# Mutating a minibinder against an Enterococcus death-on-curing toxin

The target is a type II toxin-antitoxin system death-on-curing family toxin from Enterococcus.

Target sequence: MVEEYNYIDIEHAIKTHDMLLEKTGGLSGIKEKGLLDSSLYHIQNDVYYPTFEEKITHLMFSIAKNHAFMDGNKRTSISLGAYFLLINGYPSWIVSKFIIDMEDLILLLVEDILSKEQFGEFLALIISENPIPDKLQLLLINSLAELQKREKERN

Starting binder: RKLTRREFYSMLLDEFLEVDTPIGAVLDRIRAIRFRLSDLAEIERRGELTDDEEEEERRLRAALRANRKELRKFLPELYPLFMMVIDFDEAMRQ

Predicted structure:
């Protein structure tokens, strides 16, 4: 079988993170280069990640949740997810939609309000241009309400 | 009427990834293939694909793989363009 997808170079992943931190003022640098390298390599295994949706879901999950970088893991996960889409031929308007829609979804994932599987379901719908079913729309509304509740309790 | 962030991103990406370039041409072919595959997926959800439609799906999936391989040749050019989009986004976020 021939490789079907294009994958992110680790040097590009690190450079993307460093640029984002330069703009936002966080701590630059990689905390665990082995974790990042493992994540970028592991998603290439079609036995564990047979679909593009499963590959991009795991990539974003691992970067955002497993703290491969010192800081900026959520922003970096979104940016690298968007780049992964672009290098595999997703059109500009899906990439732009993805960047915006993932801002809330990645936060819900990191806060453990959405499971990895639920996050992946929303991601798949966004990139496939399919409408979000009513059941998932309700889940999203309730999840955002829970996030707002947690933010209020912190103040 | 003001542009949404989504519309703004799409305009920036489209400007950098013009169809008249080799990169833009590959991306446009991939978009067309994916659009037709989506149509076939909808037909299949409502019933069964004909034998001709199944053969079309196989040809389209092979064409998709070929165009992604072609896109790989342009990744060194594509990454700097992507970084420009992200840089503009960070500036707009303030």
């Amino acid at each position: 079988m021939v490789e079907e997808y294009n994958y992110i170079d680790i040097e590009h992943a690190i450079k993307t993170h460093d640029m984002l931190l330069e703009k936002t003022g966080g701590l630059s640098g990689i905390k665990e280069k082995g974790l990042l390298d493992s994540s970028l390599y592991h998603i290439q295994n079609d036995v564990y990640y047979p679909t593009f949706e499963e590959k991009i879901t795991h990539l974003m999950f691992s970067i955002a949740k497993n703290h491969a970088f010192m800081d900026g893991n959520k922003r970096t996960s979104i940016s690298l997810g968007a780049y992964f889409l672009l290098i595999n031929g997703y059109p500009s308007w899906i990439v732009s939609k993805f960047i915006i829609d993932m801002e809330d979804l990645i936060l819900l994932l990191v806060e453990d309000i959405l499971s990895k599987e639920q996050f992946g379901e929303f991601l798949a719908l966004i990139i496939s241009e399919n409408p979000i079913p009513d059941k998932l729309q309700l889940l999203l509304i309730n999840s955002l309400a829970e996030l707002q509740k947690r933010e209020k309790e912190r103040n | 009427r003001k542009l949404t962030r989504r519309e703004f991103y799409s305009m920036l990406l489209d400007e950098f990834l013009e169809v008249d370039t080799p990169i833009g041409a590959v991306l446009d072919r991939i978009r067309a293939i994916r659009f037709r595959l989506s149509d076939l997926a909808e037909i299949e959800r409502r019933g069964e694909l004909t034998d001709d439609e199944e053969e079309e799906e196989r040809r389209l999936r092979a064409a998709l793989r070929a165009n992604r391989k072609e896109l790989r040749k342009f990744l060194p050019e594509l990454y700097p363009l992507f970084m420009m989009v992200i840089d503009f986004d960070e500036a707009m976020r303030q």

Every structure and effect described here comes from computational prediction, and none is measured.

## Mutant 1: M83F

Binder M83, in helix 3, packs against target T16 and M19. Predicted engagement of the target wanes with M83F. The phenylalanine keeps target M19 but trades T16 for K23, and the binder shifts, pulling its R5 off target I100 and E103. A rigid ring probably fits less readily than flexible methionine. The starting design remains the reference.

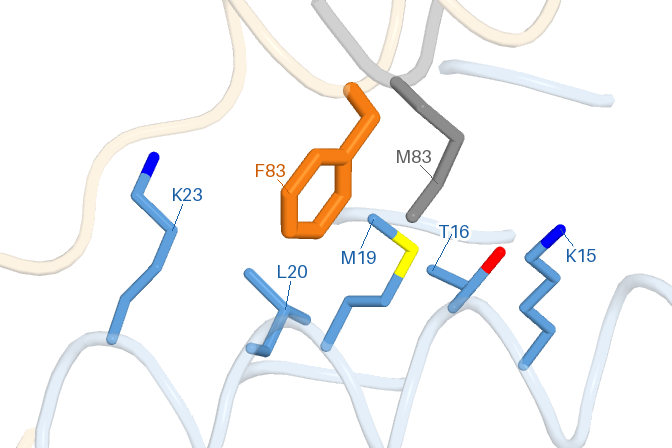
M83F beside target T16, M19 and K23, with the old side chain gray, the new one orange and target residues blue. These views use one predicted model apiece and draw its polar contacts as dashes; the text counts only contacts that most of the models share.

## Mutant 2: R5F+Y79H+F82Y

Binder R5, in helix 1, touches target I100 and forms a salt bridge with E103. In helix 3, Y79 hydrogen-bonds to target H12 and T16, while F82 sits against target S79, A82, Y83 and L86. Set against the reference, this mutant has far inferior predicted binding. No reliable pose emerges, so the loss cannot be assigned to any one mutation.

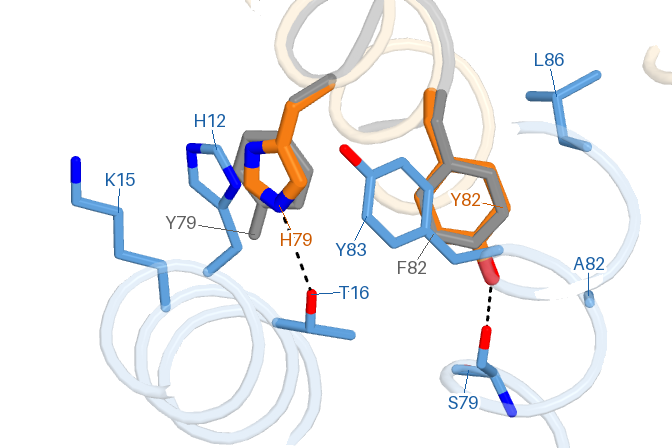
F82Y and Y79H with target H12, T16, A82, Y83 and L86.

## Mutant 3: L78F

Binder L78, in helix 3, rests on target L86 and I87. Once L78F is in the sequence, expected affinity is lower. The ring touches the same residues, but farther along the helix D89 loses its salt bridge to target R75. The contacts do not clearly explain the decline.

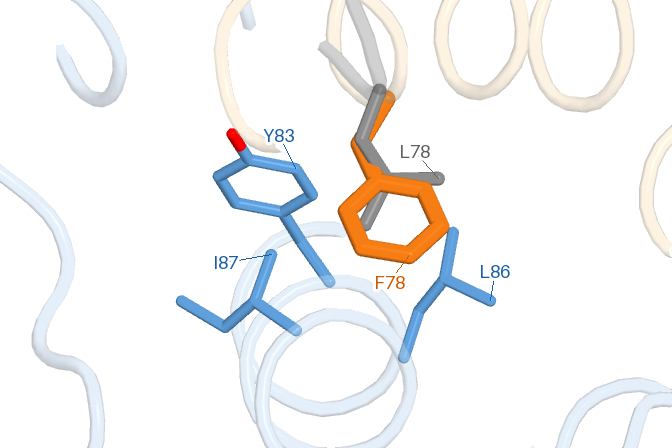
L78F with target Y83, L86 and I87.

## Mutant 4: D87Y

Binder D87, in helix 3, pairs with target K23. With D87Y, the binder is predicted to grip about as well as the reference, which stays. Tyrosine lies against target M19 and K23, so either packing compensates for the salt bridge or the bridge contributes little.

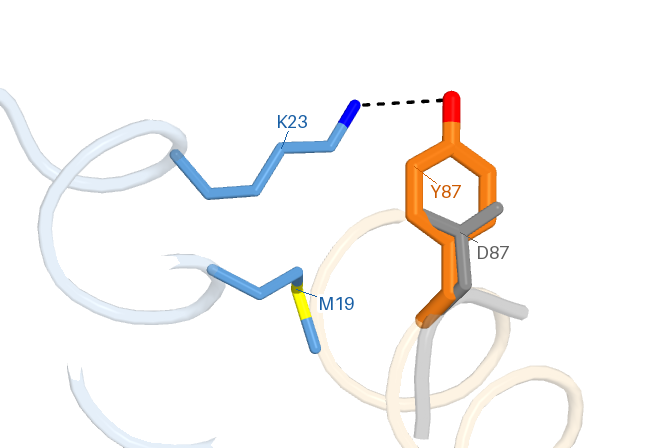
D87Y with target M19 and K23.

## Mutant 5: Y9L

Binder Y9, in helix 1, lies against target S96 and I100. When Y9L is introduced, the predicted verdict is improvement. Leucine reaches target I99, and neighbouring binder S10 gains a hydrogen bond to target S92. A compact aliphatic side chain seems to suit this isoleucine-rich patch better than a phenol. Y9L becomes the reference.

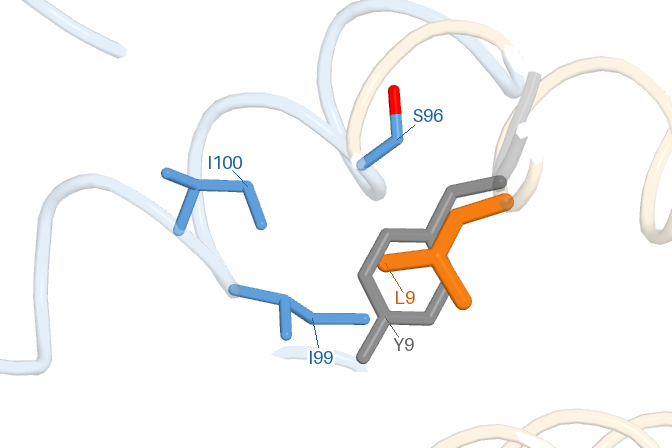
Y9L with target S96, I99 and I100.

## Mutant 6: I30L

Binder I30, in helix 2, packs on the target loop at G89. With I30L included, the binder is expected to underperform the reference badly. Leucine adds contacts with target I87 and N88, but the pose moves, and binder R34 and R68 leave target Y90 and Y5. Moving the branch point outward probably spoils a close fit against the glycine.

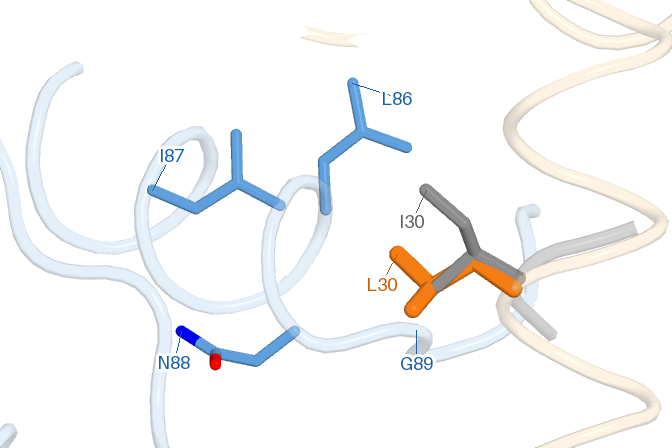
I30L with target I87, N88 and G89, the old binder superposed on the new pose.

## Mutant 7: R65K+L71H+I86M

Along binder helix 3, R65 grazes target E4, L71 packs on target I87, and I86 meets target M19. Modelled engagement falls sharply, and no trustworthy pose is found. Polar histidine against isoleucine is a plausible cause, but it is never tested alone.

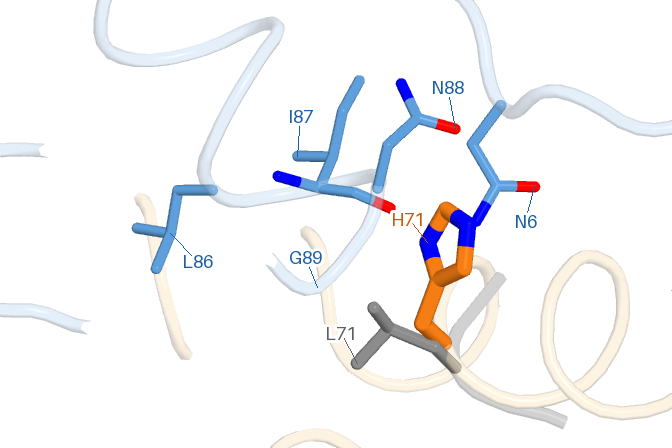
L71H near target I87 and N88, the mutant superposed on the earlier design's pose.

## Mutant 8: Y79F

Binder Y79 packs on target H12, K15 and Y83 and hydrogen-bonds to the H12 backbone and to T16. Compared with the reference, Y79F is predicted to be far inferior. The ring relocates to a patch including target L20, T76 and L80, and the whole binder shifts. Only a hydroxyl has gone, so its hydrogen bonds probably help hold the helix in register.

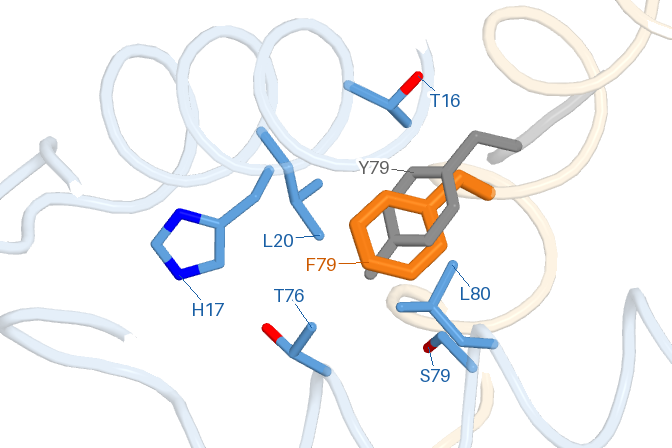
Y79F with target T16, L20, T76 and L80, the old binder superposed on the new pose.

## Mutant 9: R93K

Binder R93, at the end of helix 3, pairs with target E103 close to the like-charged target R75. With R93K in place, predicted affinity is essentially unchanged. Lysine keeps both the salt bridge and the awkward neighbour, suggesting that either cation will serve. The reference keeps arginine.

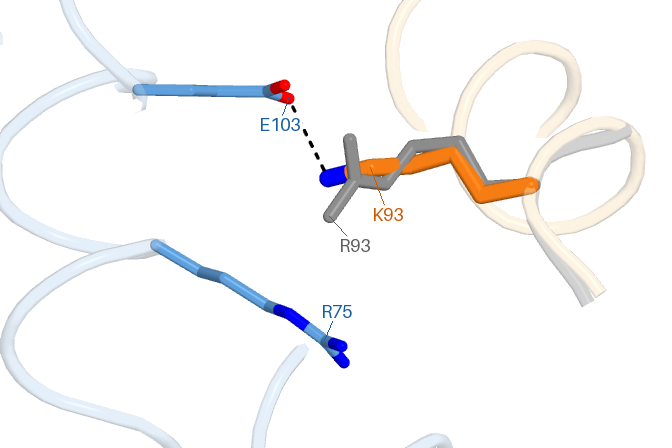
R93K with target R75 and E103.

## Mutant 10: S10T+Y79V+F82W

Binder S10 hydrogen-bonds to target S92, Y79 to target H12 and T16, and F82 packs around target A82. With these mutations, the modelled grip is worse. Threonine bonds to target S96 and touches W93, while tryptophan extends to target V95 but loses S79. Valine only touches target H12. The missing hydrogen bonds at binder position 79 may matter, though the effects are not separable.

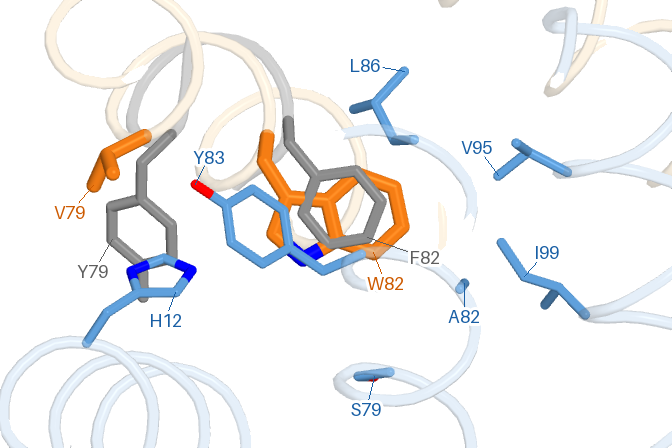
F82W and Y79V with target H12, A82, Y83, L86 and V95.

## Mutant 11: D14N

Binder D14, in helix 1, hydrogen-bonds to target S92. Introducing D14N brings no appreciable change in predicted binding, and the reference stands. Asparagine retains the bond, so the negative charge appears dispensable.

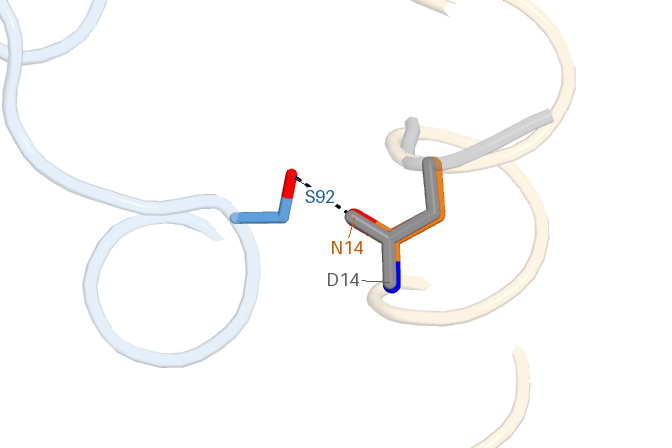
D14N with target S92.

## Mutant 12: D14I+R34I+F82H

Binder D14 bonds to target S92, R34 in helix 2 leans on target Y90, and F82 packs on target S79, A82, Y83 and L86. Carrying all three mutations, the binder is expected to trail the reference by a wide margin. Both isoleucines only skim the target. Histidine hydrogen-bonds to target S79 but leaves A82 and L86, and binder Y79 loses its bonds to the target backbone. These losses may well add up.

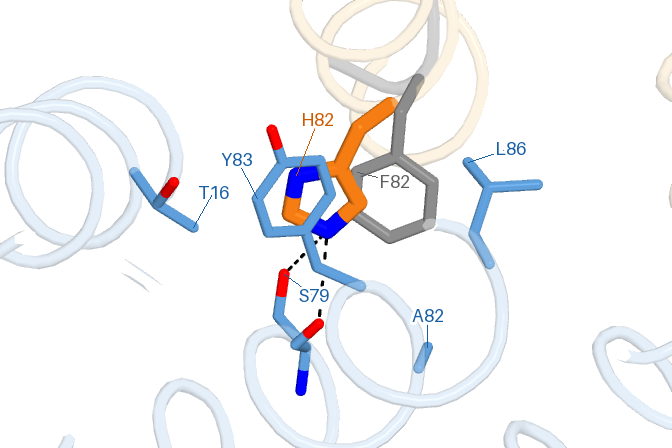
F82H with target T16, S79, A82, Y83 and L86.

## Mutant 13: R5M+M83P+E90Q

Binder R5 and E90 form salt bridges with target E103 and R75, respectively, and M83 packs on target T16 and M19. Predicted engagement weakens greatly, with no dependable pose. Proline could distort helix 3, and the other mutations remove paired charges. Any of these might be responsible.

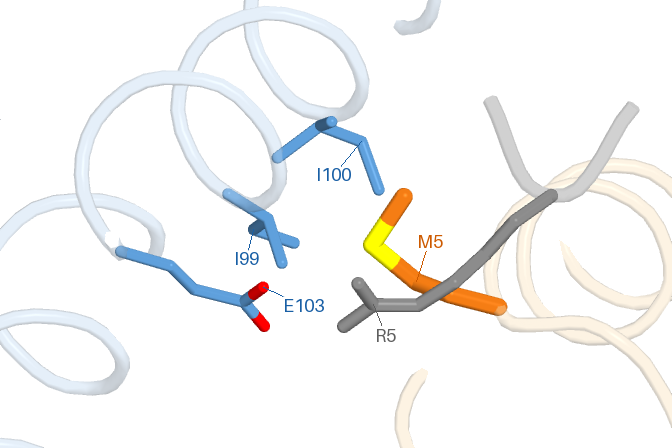
R5M with target I99, I100 and E103, the mutant superposed on the earlier design's pose.

## Mutant 14: R34I+Y79Q+F82W

Binder R34 contacts target Y90, while Y79 and F82 both touch target Y83, with Y79 also bonding to H12 and T16. Against the reference, computed binding is inferior. Isoleucine loses target Y90, and tryptophan again reaches target V95. Glutamine touches target H12 without hydrogen-bonding, which hints that polarity alone is insufficient at binder position 79.

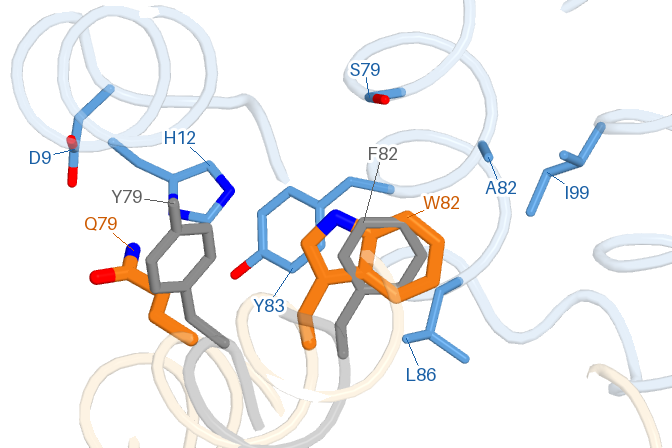
F82W and Y79Q with target H12, A82, Y83 and L86.

## Mutant 15: L75F

Binder L75, in helix 3, packs on target I87. Once L75F is present, expected affinity is much lower, and the complex cannot be placed with confidence. There may be too little room for a ring, although without a pose this is conjecture.

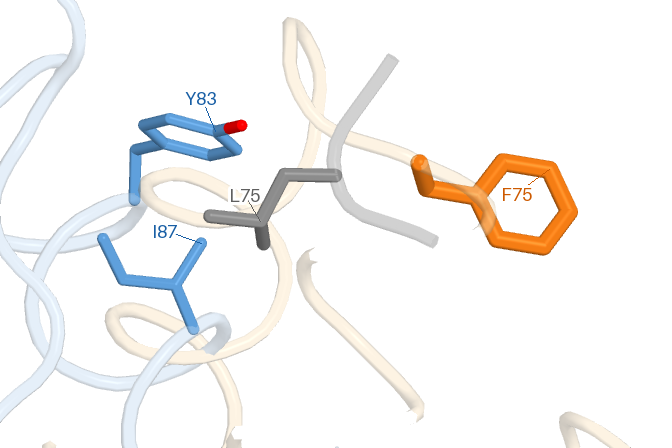
L75F with target Y83 and I87, the mutant superposed on the earlier design's pose.

## Mutant 16: L9H+R31K+F82H

Binder L9 touches target I99, R31 in helix 2 touches target P91, and F82 covers the patch around target A82 and L86. This combination is predicted to grip less well. Binder H9 moves to target S96 and I100, K31 finds no lasting partner, and H82 bonds to the target S79 backbone but loses L86. Reduced hydrophobic packing is a plausible shared cause.

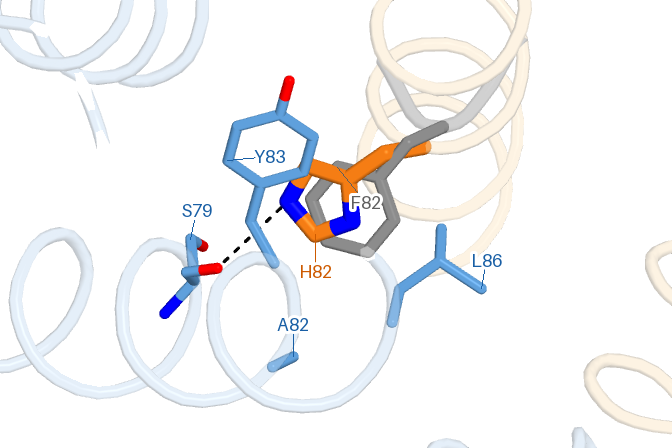
F82H with target S79, A82, Y83 and L86.

## Mutant 17: L9I+Y79H+D87A

Binder L9 packs on target I99, Y79 bonds to target H12 and T16, and D87 pairs with target K23. When these mutations are introduced, predicted binding improves. Isoleucine keeps target I99 and adds S96, while alanine gives up the salt bridge and just brushes target M19. Histidine preserves packing on target H12 and Y83, along with hydrogen bonds to the H12 backbone and T16.

No single mutation can take the credit, but Y79H is evidently tolerated in this setting, despite its presence in mutant 2. All three are carried into the new reference.

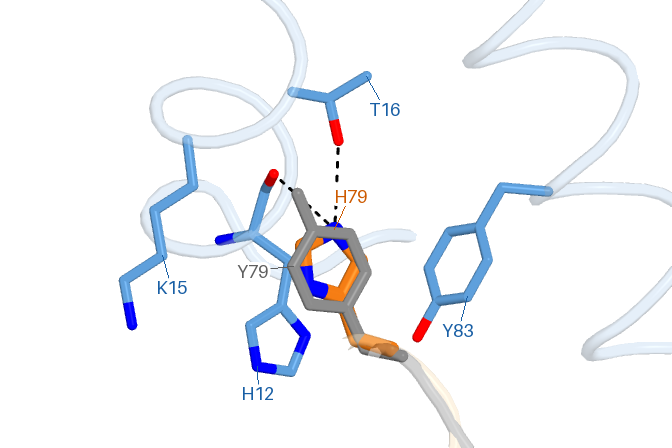
Y79H with target H12, K15, T16 and Y83.

## Mutant 18: I9L+R68N+I86L

Binder I9 contacts target S96 and I99. In helix 3, R68 pairs with target E3, packs on Y5 and hydrogen-bonds to N6 and N88, while I86 touches target M19. With these mutations included, the binder is expected to track the reference closely. Binder L9 adds target I100, N68 bonds to target N6 and the E3 backbone, and binder L86 turns to target S79. Gains and losses may cancel, and the reference is retained.

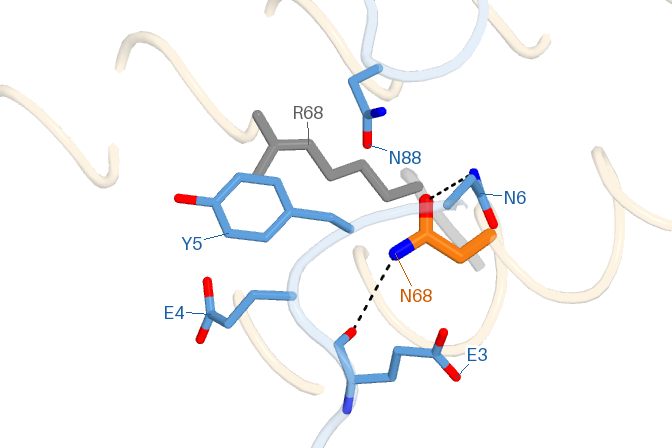
R68N with target E3, Y5, N6 and N88.

## What the predictions favor

The best design is mutant 17, which differs from the start by Y9I+Y79H+D87A. Its modelled interface is confident, and its predicted binding is far better than the starting design's.

Final binder: RKLTRREFISMLLDEFLEVDTPIGAVLDRIRAIRFRLSDLAEIERRGELTDDEEEEERRLRAALRANRKELRKFLPELHPLFMMVIAFDEAMRQ

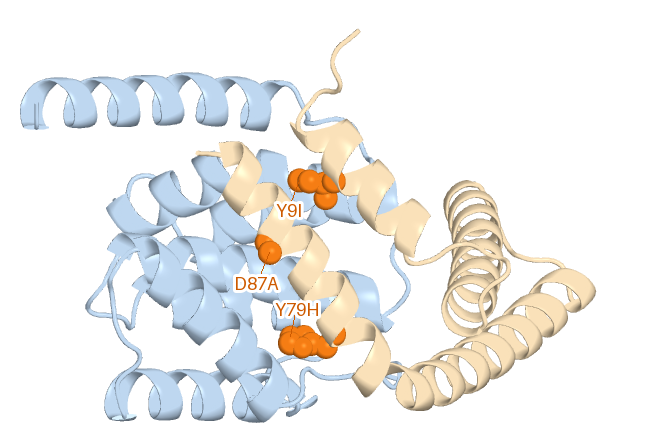
The final complex, with the target pale blue, the binder pale orange and side chains that differ from the start as orange spheres.

The predictions favor a hydrophobic face on binder helix 3, with leucines at 71, 75 and 78 against target L86 and I87, F82 over target A82 and Y83, and M83 on target M19. Every replacement of F82 fares worse, though always alongside other mutations. Binder position 79 appears to need a ring that can hydrogen-bond to target H12 and T16, as tyrosine and histidine do.

In helix 1, leucine or isoleucine at position 9 suits target I99, with small polar residues at 10 and 14 facing target S92. In helix 2, I30 is favored against target G89. At the edges, the best design keeps cations at binder 5 and 93 near target E103, and E90 near target R75. The salt bridge from binder 87 appears optional.

The changes to avoid are phenylalanine at binder 75, 78, 79 or 83 and leucine at 30, each of which lowers predicted binding on its own.